Designing a minibinder against an Acetobacteraceae acetyltransferase

Target acetyltransferase sequence: MTDAEILGAQAPKHAVIYRDGDAVGMLLPITTSVWEVHCGAASAMRGKAALAAFRRLLSEFWFDHPEVQELIGVMKSEHLCARYNAARLGFERVNTSPIAWPDGTVRETADYRMKRP

Starting binder sequence: MTNDEWLDAVYSALKTKPKKHREAIDEIMTSLPSTMGPEGSDERYSKESFREAFLELVKNYDPETQKFLRELFSGMFGEDILNAQ

Backbone model:
């Protein structure tokens, strides 16, 4: 599967992409020290394997980008699997709020944040 | 119950339950493609598709673990999940 198929979206040109098997991490700078993360895995990668791959991708990112202090994960509030993965990776839920999404709808959105370990 | 309340129950189970139960929760909760981010909203996720994935996976567990999972997930899917096929 391509990175875009795994992520469910085409990566912007300025994205930094990490891949570990069928897991993909896409990271976008918001500021020098705060980046947004998108991640996904092919459906055959489940449980501990998926979480371990995401942890390896994040570890590589932290090493490559010592200037980054915080990661933000943004997802639909109803996307319980994404919210679970964020929590298992060490993100904490900060807020929920209605946000306009690219499809033109307003949806309840959960913000998750992780500080540099 | 709300999504937040149900997720808190899941996190509590991860802290208090035996390894076999915790691993089953991990397998089910990571069963669908997962995306974080506002761009390219994941249209593949729905409560219905998650319920279908749950029913497919839960049948692979021993009876005690299956009962635990159905009880935990009834907080999100409703009580019909206790006996759904």
């Amino acid at each position: 599967m391509t990175d875009a198929e795994i992520l469910g979206a085409q990566a912007p040109k300025h994205a930094v992409i990490y891949r570990d098997g069928d897991a993909v991490g896409m990271l976008l700078p918001i500021t020098t020290s705060v980046w947004e993360v998108h991640c996904g895995a092919a459906s055959a990668m489940r449980g501990k394997a998926a979480l371990a791959a995401f942890r390896r991708l994040l570890s590589e990112f932290w090493f490559d980008h010592p200037e980054v202090q915080e990661l933000i994960g943004v997802m639909k509030s109803e996307h319980l699997c994404a919210r679970y993965n964020a929590a298992r990776l060490g993100f904490e839920r900060v807020n929920t709020s209605p946000i306009a999404w690219p499809d033109g709808t307003v949806r309840e959105t959960a913000d998750y944040r992780m500080k540099r370990p | 119950m709300t999504n937040d309340e149900w997720l808190d129950a899941v996190y509590s189970a991860l802290k208090t339950k035996p390894k076999k139960h915790r691993e089953a929760i991990d397998e089910i909760m990571t069963s669908l493609p997962s995306t974080m981010g506002p761009e390219g909203s994941d249209e593949r996720y729905s409560k219905e598709s998650f319920r279908e994935a749950f029913l497919e996976l839960v049948k692979n567990y021993d009876p005690e673990t299956q009962k635990f999972l159905r009880e935990l997930f009834s907080g999100m899917f409703g009580e019909d999940i206790l006996n759904a096929q």

All structures and the effects of every swap are inferred from computational predictions of the interface, not measured.

Design 1. Tyr45→Ala shortens a binder loop residue that lies against target Glu78 and His79 and hydrogen-bonds to the Glu78 backbone. The prediction flags a possible affinity loss, so the starting sequence remains the working design. Alanine only grazes His79, and the cost probably comes from losing both the ring's packing and the hydroxyl's hydrogen bond.

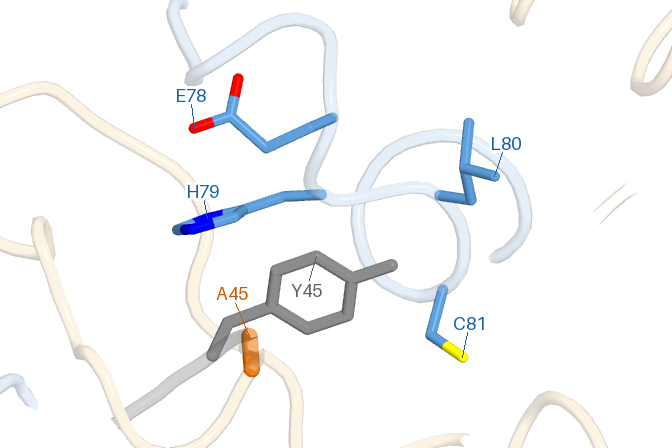
Binder Tyr45→Ala, with the old side chain in gray, the new one in orange, and target Glu78, His79, Leu80 and Cys81 in blue. These views use one predicted model apiece and draw its polar contacts as dashes; some don't hold up in repeat predictions, and the text doesn't count them.

Design 2. Three binder swaps come together: Asn3→Pro in helix 1, Thr35→Val in the loop and Phe50→Ile in helix 3. Asn3 rests on target Leu80, Thr35 skims target residues including Leu7, Cys39 and Ala82, and Phe50 meets target Cys81. Set against the working design, predicted affinity comes out ahead, and all three swaps are carried forward. The new side chains touch the target only lightly, but packing shifts elsewhere: binder Tyr11, Met29 and Thr30 gain contact with target Tyr84, Cys81 and Gly47, respectively, while some other contacts lapse. The binder may sit better overall, though no single swap can take the credit.

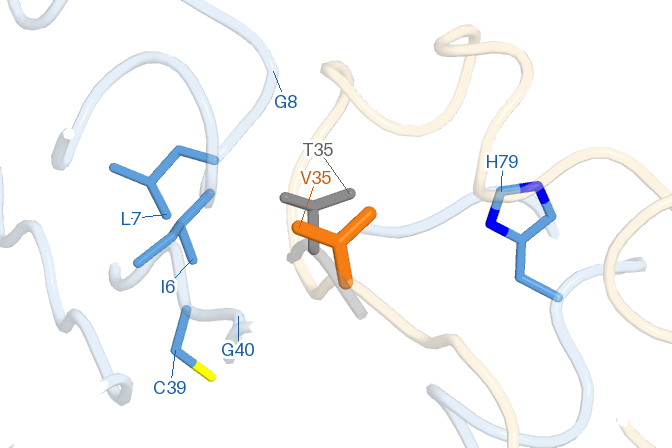
Binder Thr35→Val near target Ile6, Leu7, Cys39 and His79.

Design 3. The binder takes Asp26→Pro, Val35→Leu and Leu57→Glu. Asp26, in helix 2, packs against and hydrogen-bonds to target Tyr84 and forms a salt bridge with target Arg88. Val35 lightly touches the target around Leu7, and Leu57 brushes target Arg46. These swaps are expected to lower affinity sharply. Leu35 gains contacts with target Leu7 and His79, and Glu57 pairs with Arg46, but Pro26 loses both polar interactions. Proline also lacks the backbone NH that a helix uses, making it a likely, though unproven, culprit.

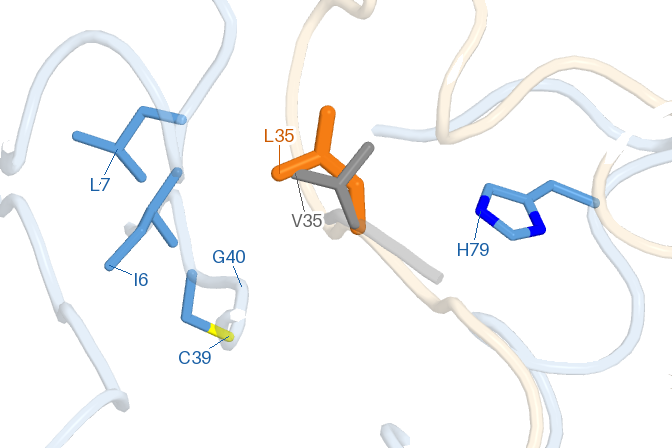
Binder Val35→Leu near target Leu7, Cys39, Gly40 and His79.

Design 4. Ser12→Ala changes a residue in binder helix 1 that has no lasting contact with the target. Modelling suggests unchanged binding, and the working design keeps serine. Alanine makes no consistent contact either, so there is probably little at the interface for this swap to alter.

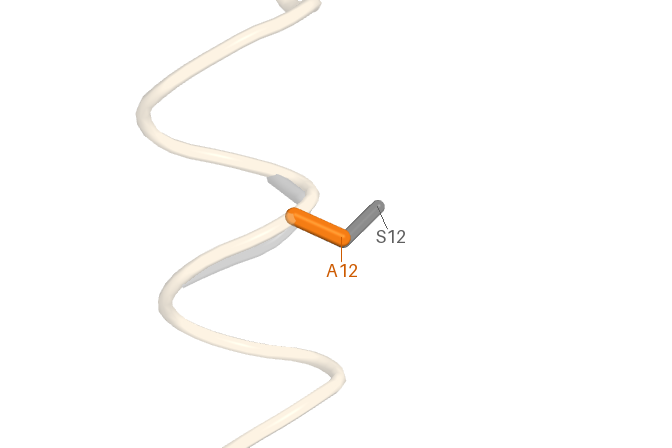
Binder Ser12→Ala, with no target residue close enough to draw.

Design 5. The binder swaps are Thr30→Ile, Val35→Pro and Ile50→Lys. Thr30 sits against target Gly47, Leu51 and Tyr84, while Val35 skims the target around Cys39 and Ile50 grazes target Cys81. The prediction flags a possible large affinity loss. Ile30 actually adds packing with target Lys48 and a backbone hydrogen bond to Gly47, although binder Ser31 loses its own bond there. Pro35 stays in light contact and Lys50 has none that lasts. These contacts do not explain so large a drop; proline may constrain the loop, or lysine may suit a formerly hydrophobic position poorly.

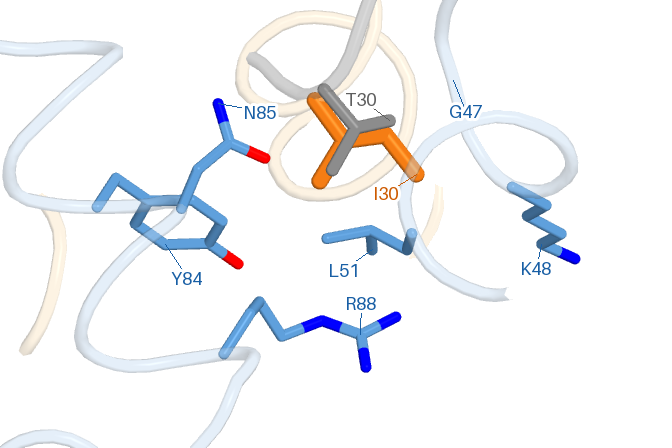
Binder Thr30→Ile among target Gly47, Lys48, Leu51 and Tyr84.

Design 6. This binder combines Asp26→Tyr, Ser31→Gln and Glu39→Met. Asp26 holds target Tyr84 and Arg88, Ser31 hydrogen-bonds to the backbone of target Gly47, and Glu39 lies on target Gly8 and Ala9 while bonding to His38. Computed affinity falls behind that of the working design. Tyr26 packs against target Lys48 and Arg88, Met39 against Gly8 and His38, and Gln31 makes only glancing contact. Packing apparently fails to replace the polar bonds surrendered at all three positions.

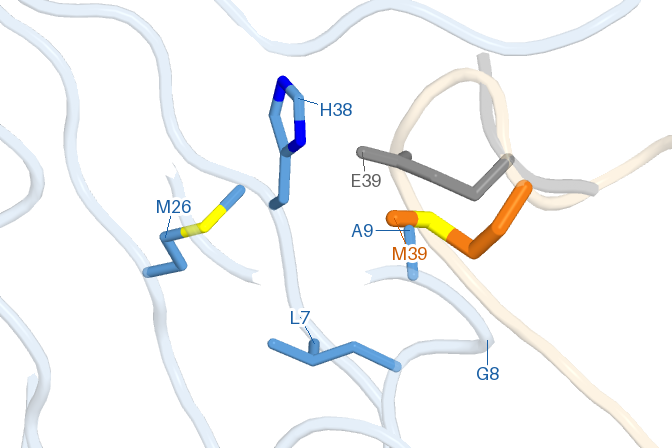
Binder Glu39→Met beside target Gly8, Ala9 and His38.

Design 7. The binder receives Ser31→Asn, Val35→Asp and Glu39→Ser. Ser31 and Glu39 hydrogen-bond to target Gly47 and His38, respectively, and Val35 sits loosely by target Leu7 and Cys39. The set is expected to leave affinity intact and is not adopted. All three new residues touch the target faintly, and both hydrogen bonds disappear. Those bonds therefore look dispensable, which points to position 26 as the likelier source of the loss in design 6.

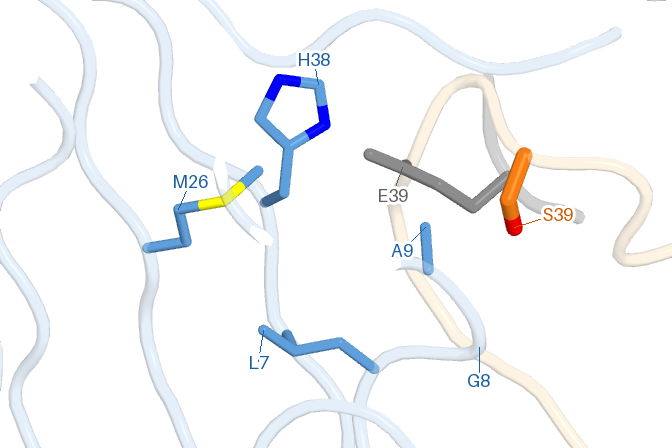
Binder Glu39→Ser beside target Leu7, Gly8, Ala9 and His38.

Design 8. Glu39→Lys reverses the charge of the binder loop residue that contacts target Gly8, Ala9 and His38. The calculation suggests much the same binding, so glutamate stays. Lysine rests on target Pro102 instead. A flexible side chain seems able to find another partner here, with no evident preference for either charge.

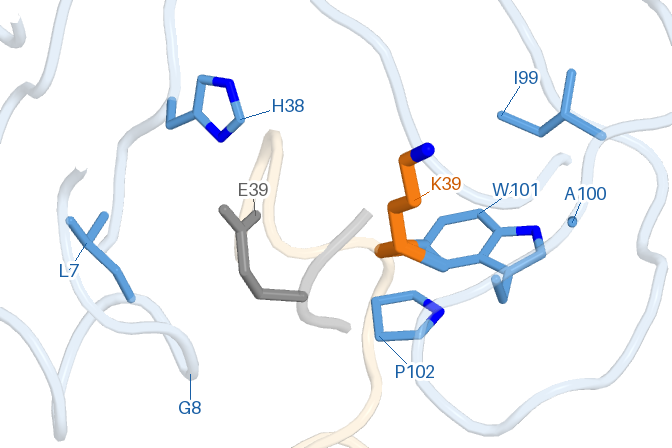
Binder Glu39→Lys with target Gly8, His38, Trp101 and Pro102.

Design 9. The binder swaps are Asp4→Ser, Asp26→Phe and Leu57→Lys. Asp4 forms salt bridges with target Arg83 and Arg93, Asp26 engages target Tyr84 and Arg88, and Leu57 just reaches target Arg46. A possible affinity loss is flagged in the prediction. Ser4 manages a hydrogen bond to Arg83, Phe26 lies against target Lys48, Leu51 and Arg88, and Lys57 finds no stable partner. Removing two carboxylates that face arginines plausibly explains the loss, although their shares cannot be separated.

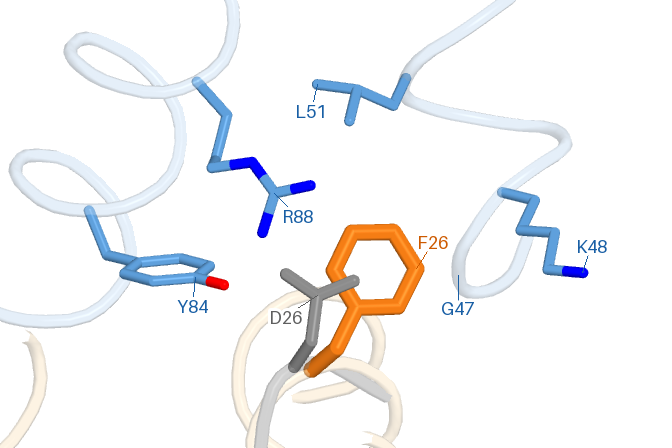
Binder Asp26→Phe among target Lys48, Leu51, Tyr84 and Arg88.

Design 10. Asp26→Thr alone replaces the binder carboxylate that bonds to target Tyr84 and Arg88. Against the working design, predicted affinity comes out far behind. Threonine scarcely reaches either partner, and binder Val10 and Leu14 also lose their packing against Tyr84. The aspartate may thus help position a wider patch of the interface. Threonine's branching next to the backbone, generally unfavorable in a helix, could add to the cost.

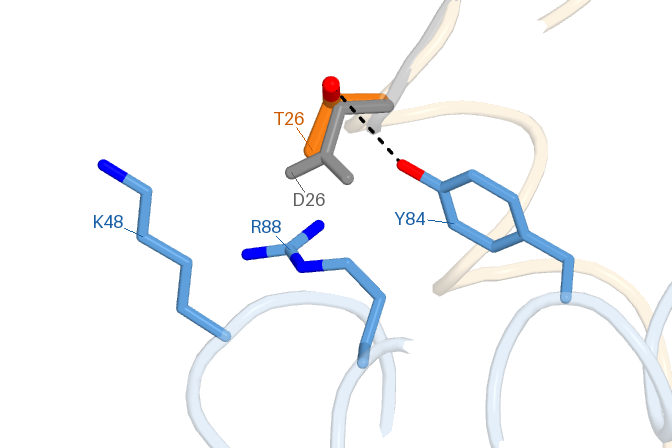
Binder Asp26→Thr with target Lys48, Tyr84 and Arg88.

Design 11. Asp26→Asn removes the charge from the same binder contact with target Tyr84 and Arg88 while nearly preserving its shape. The swap is expected to lower affinity, though less than threonine does. Asparagine retains the hydrogen bond to Tyr84 but loses the packing there and the salt bridge to Arg88. Because the two side chains are so alike, this is the clearest sign that the negative charge itself matters.

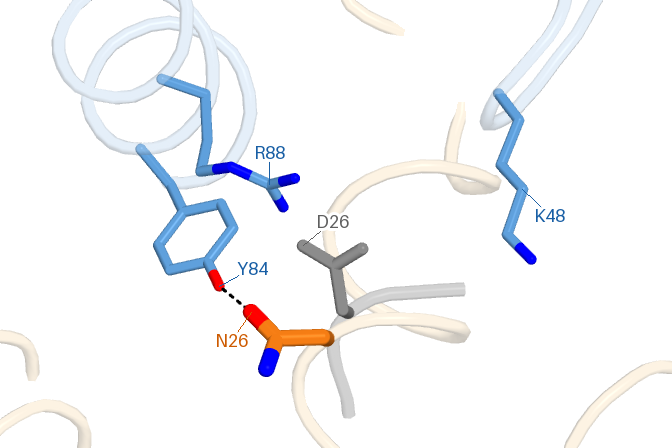
Binder Asp26→Asn with target Lys48, Tyr84 and Arg88.

Design 12. Ser34→Asn enlarges a binder loop residue that nestles against target Cys81 and Ala82 and hydrogen-bonds to target Asn85. Modelling suggests unchanged binding, and serine is retained. Asn34 keeps the packing but drops the hydrogen bond. A new backbone hydrogen bond from binder Met29 to Asn85 may compensate.

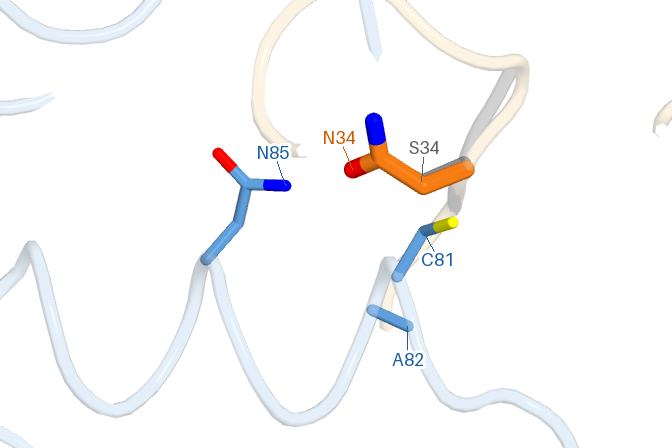
Binder Ser34→Asn beside target Cys81, Ala82 and Asn85.

Design 13. Glu39→Ser, now on its own, shortens the binder side chain that reaches target Gly8, Ala9 and His38. The prediction flags it as possibly neutral for affinity, and it is not kept. Serine hydrogen-bonds to the backbone of target Leu7 instead. Together with design 8, this implies that position 39 needs neither its length nor its charge.

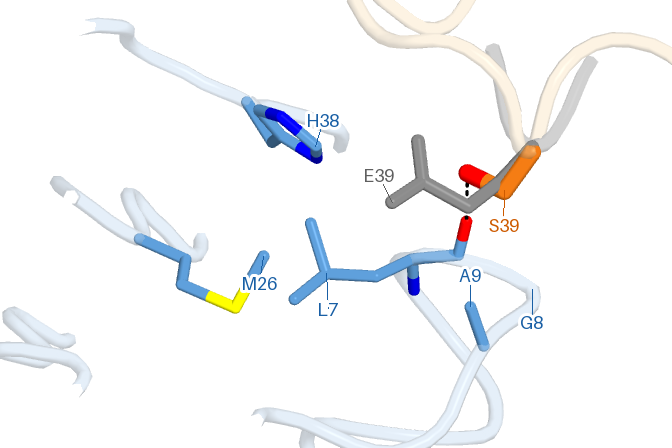
Binder Glu39→Ser near target Leu7, Gly8 and His38.

Design 14. The binder takes Leu7→Arg, Ser41→Tyr and Ile50→Trp. Binder Leu7 packs against target Leu80 and Arg83, Ser41 meets target Asp103, and Ile50 grazes target Cys81. The variant's computed affinity trails that of the working design. Tyr41 finds target Trp101 and Pro102, and Trp50 finds target His79. Arg7, however, puts a positive charge beside Arg83, and binder Asp4 loses its salt bridge to target Arg93. Repulsion and lost packing along helix 1 may outweigh the new aromatic contacts.

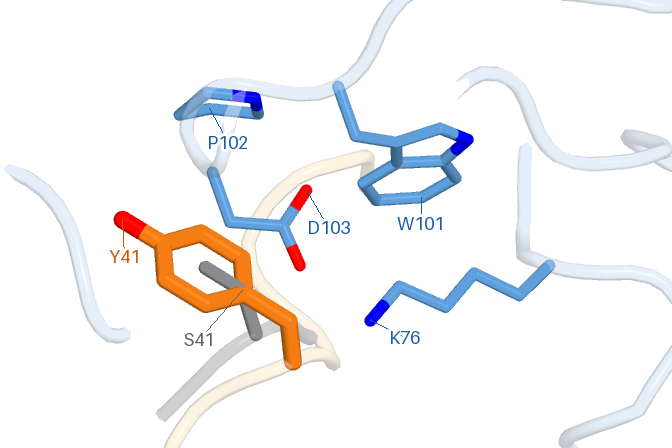
Binder Ser41→Tyr near target Lys76, Trp101, Pro102 and Asp103.

Design 15. This binder combines Leu14→Met, Asp26→Thr and Tyr45→Phe. Leu14 leans on target Tyr84, Asp26 bonds to Tyr84 and Arg88, and Tyr45, in the working design, hydrogen-bonds to the backbone of target Ile6. The combination is expected to lower affinity. Met14 and Phe45 make only light contact, while Thr26 hydrogen-bonds to both Tyr84 and Arg88 but cannot form a salt bridge. Those hydrogen bonds may explain why the loss is milder than in design 10, since the same swap can behave differently in different company.

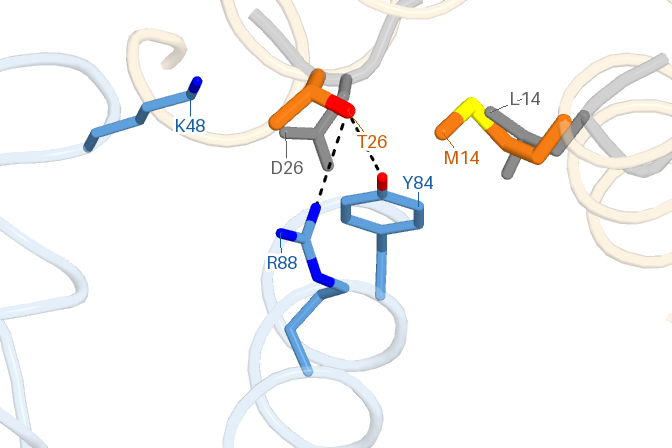
Binder Asp26→Thr and Leu14→Met with target Lys48, Tyr84 and Arg88.

Design 16. The binder swaps are Val10→Glu, Leu32→Asn and Ser34→Gln. Val10 rests on target Tyr84, Leu32 on target Cys81, and Ser34 contacts target Cys81, Ala82 and Asn85. The calculation suggests much poorer binding. None of the new residues makes firm contact, the binder shifts on the target, and binder Trp6 and Leu7 come away from target Leu80. Turning two hydrophobic contacts polar probably loosens the fit, and the longer glutamine may also be hard to accommodate.

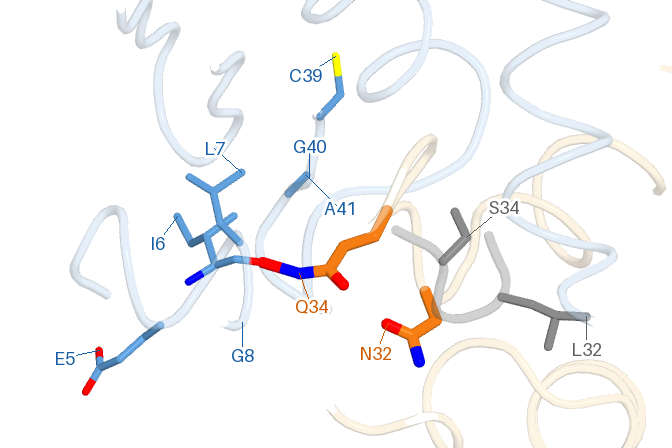
Binder Ser34→Gln and Leu32→Asn with target Leu7, Cys39, Gly40 and Ala41.

Design 17. The binder receives Ser31→Asp, Pro38→Ala and Asp42→Phe. Ser31 bonds to the backbone of target Gly47, Pro38 lies against target His38 and Trp101, and Asp42 brushes target Gly8. The prediction flags possibly no change in affinity, so the working design stands. Asp31 and Ala38 retain only faint contacts, whereas Phe42 settles against target Glu5 and Gly8. Gains and losses may cancel, or each may simply be small.

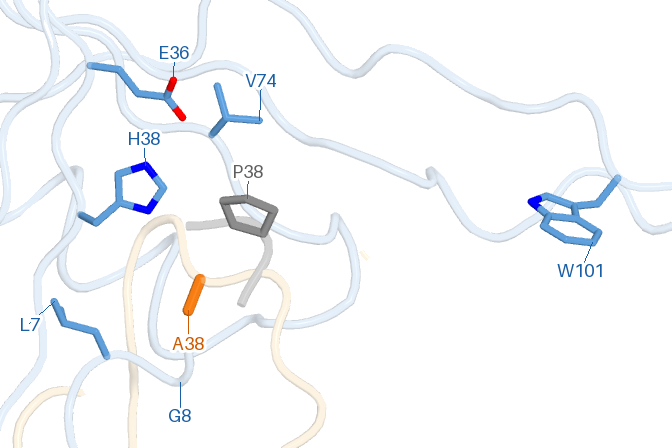
Binder Pro38→Ala near target His38, Val74 and Trp101.

Design 18. Leu32→Val trims a binder loop residue that sits against target Cys81. Predicted affinity comes out even with the working design, which keeps leucine. Valine still packs against Cys81, so a smaller hydrophobic side chain appears sufficient here.

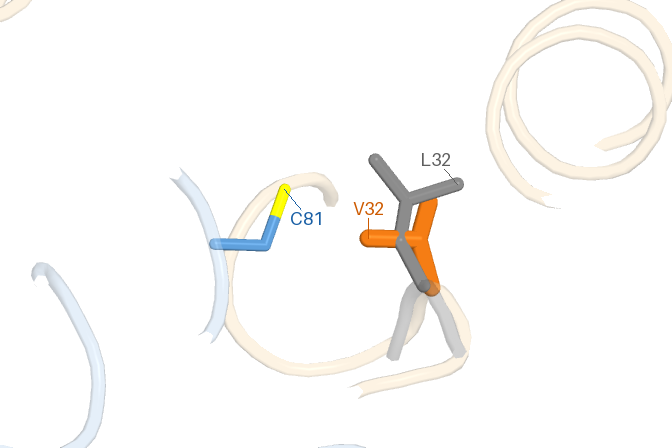
Binder Leu32→Val beside target Cys81.

Design 19. Thr30→Leu changes the residue in binder helix 2 that contacts target Gly47, Leu51 and Tyr84. The swap is expected to raise affinity and joins the working design. Leucine keeps those partners, reaches target Arg88 and forms a backbone-to-backbone hydrogen bond with Gly47, although binder Ser31 and Ser34 lose their hydrogen bonds. A larger nonpolar side chain probably fills this site better. Isoleucine also gains contacts here in design 5, but the two accompanying swaps obscure its effect, so the isomers cannot be ranked directly.

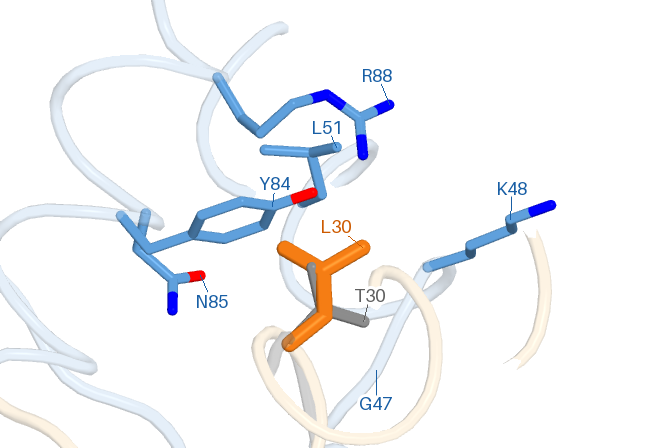
Binder Thr30→Leu among target Gly47, Leu51, Tyr84 and Arg88.

The best design overall is design 19, which carries Asn3→Pro, Thr30→Leu, Thr35→Val and Phe50→Ile. It is predicted to bind far better than the starting sequence, and its interface is modelled with confidence.

Final binder sequence: MTPDEWLDAVYSALKTKPKKHREAIDEIMLSLPSVMGPEGSDERYSKESIREAFLELVKNYDPETQKFLRELFSGMFGEDILNAQ

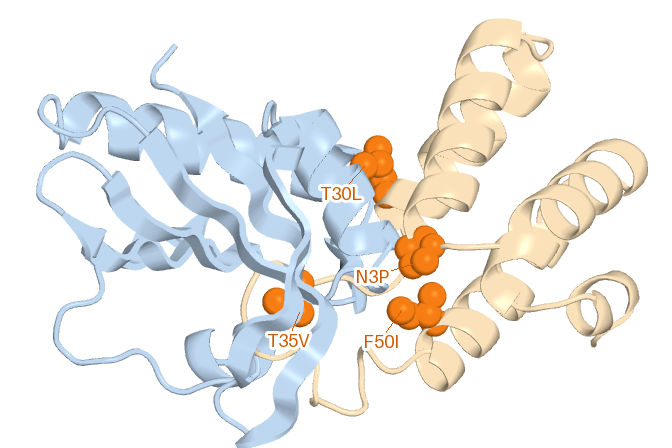
The whole final complex, with the target in pale blue, the binder in pale orange and the side chains that differ from the start as orange spheres.

The predictions favor a binder that covers the target helix from Leu80 to Arg88 with hydrophobic side chains and meets the nearby arginines with acidic ones. Binder Trp6, Leu7 and Met76 cover target Leu80; binder Tyr11, Leu14 and Met29 gather around target Tyr84; and leucine or valine at binder position 32 covers target Cys81. The single swaps speak most clearly for aspartate at binder position 26, bonding to target Tyr84 and Arg88, and leucine at position 30, reaching from those residues to target Gly47 and Leu51. Binder Asp4 pairs with target Arg83 and Arg93, although its contribution is never isolated.

In the binder loop, the predictions favor tyrosine over alanine at position 45, beside target His79. Binder Met36 occupies a hydrophobic pocket that includes target Val37, Met75 and Phe91, and binder Gly37 bonds to the backbone of target Val74; neither is varied, so their importance rests on the modelled structure alone. Binder positions 12 and 39 tolerate the single swaps tried, and position 34 accepts serine or asparagine. The predictions argue against any loss of the charge at position 26 and, less certainly because the swaps come in groups, against proline within helix 2, a positive charge beside target Arg83, and polar replacements for the hydrophobic residues at binder positions 10 and 32.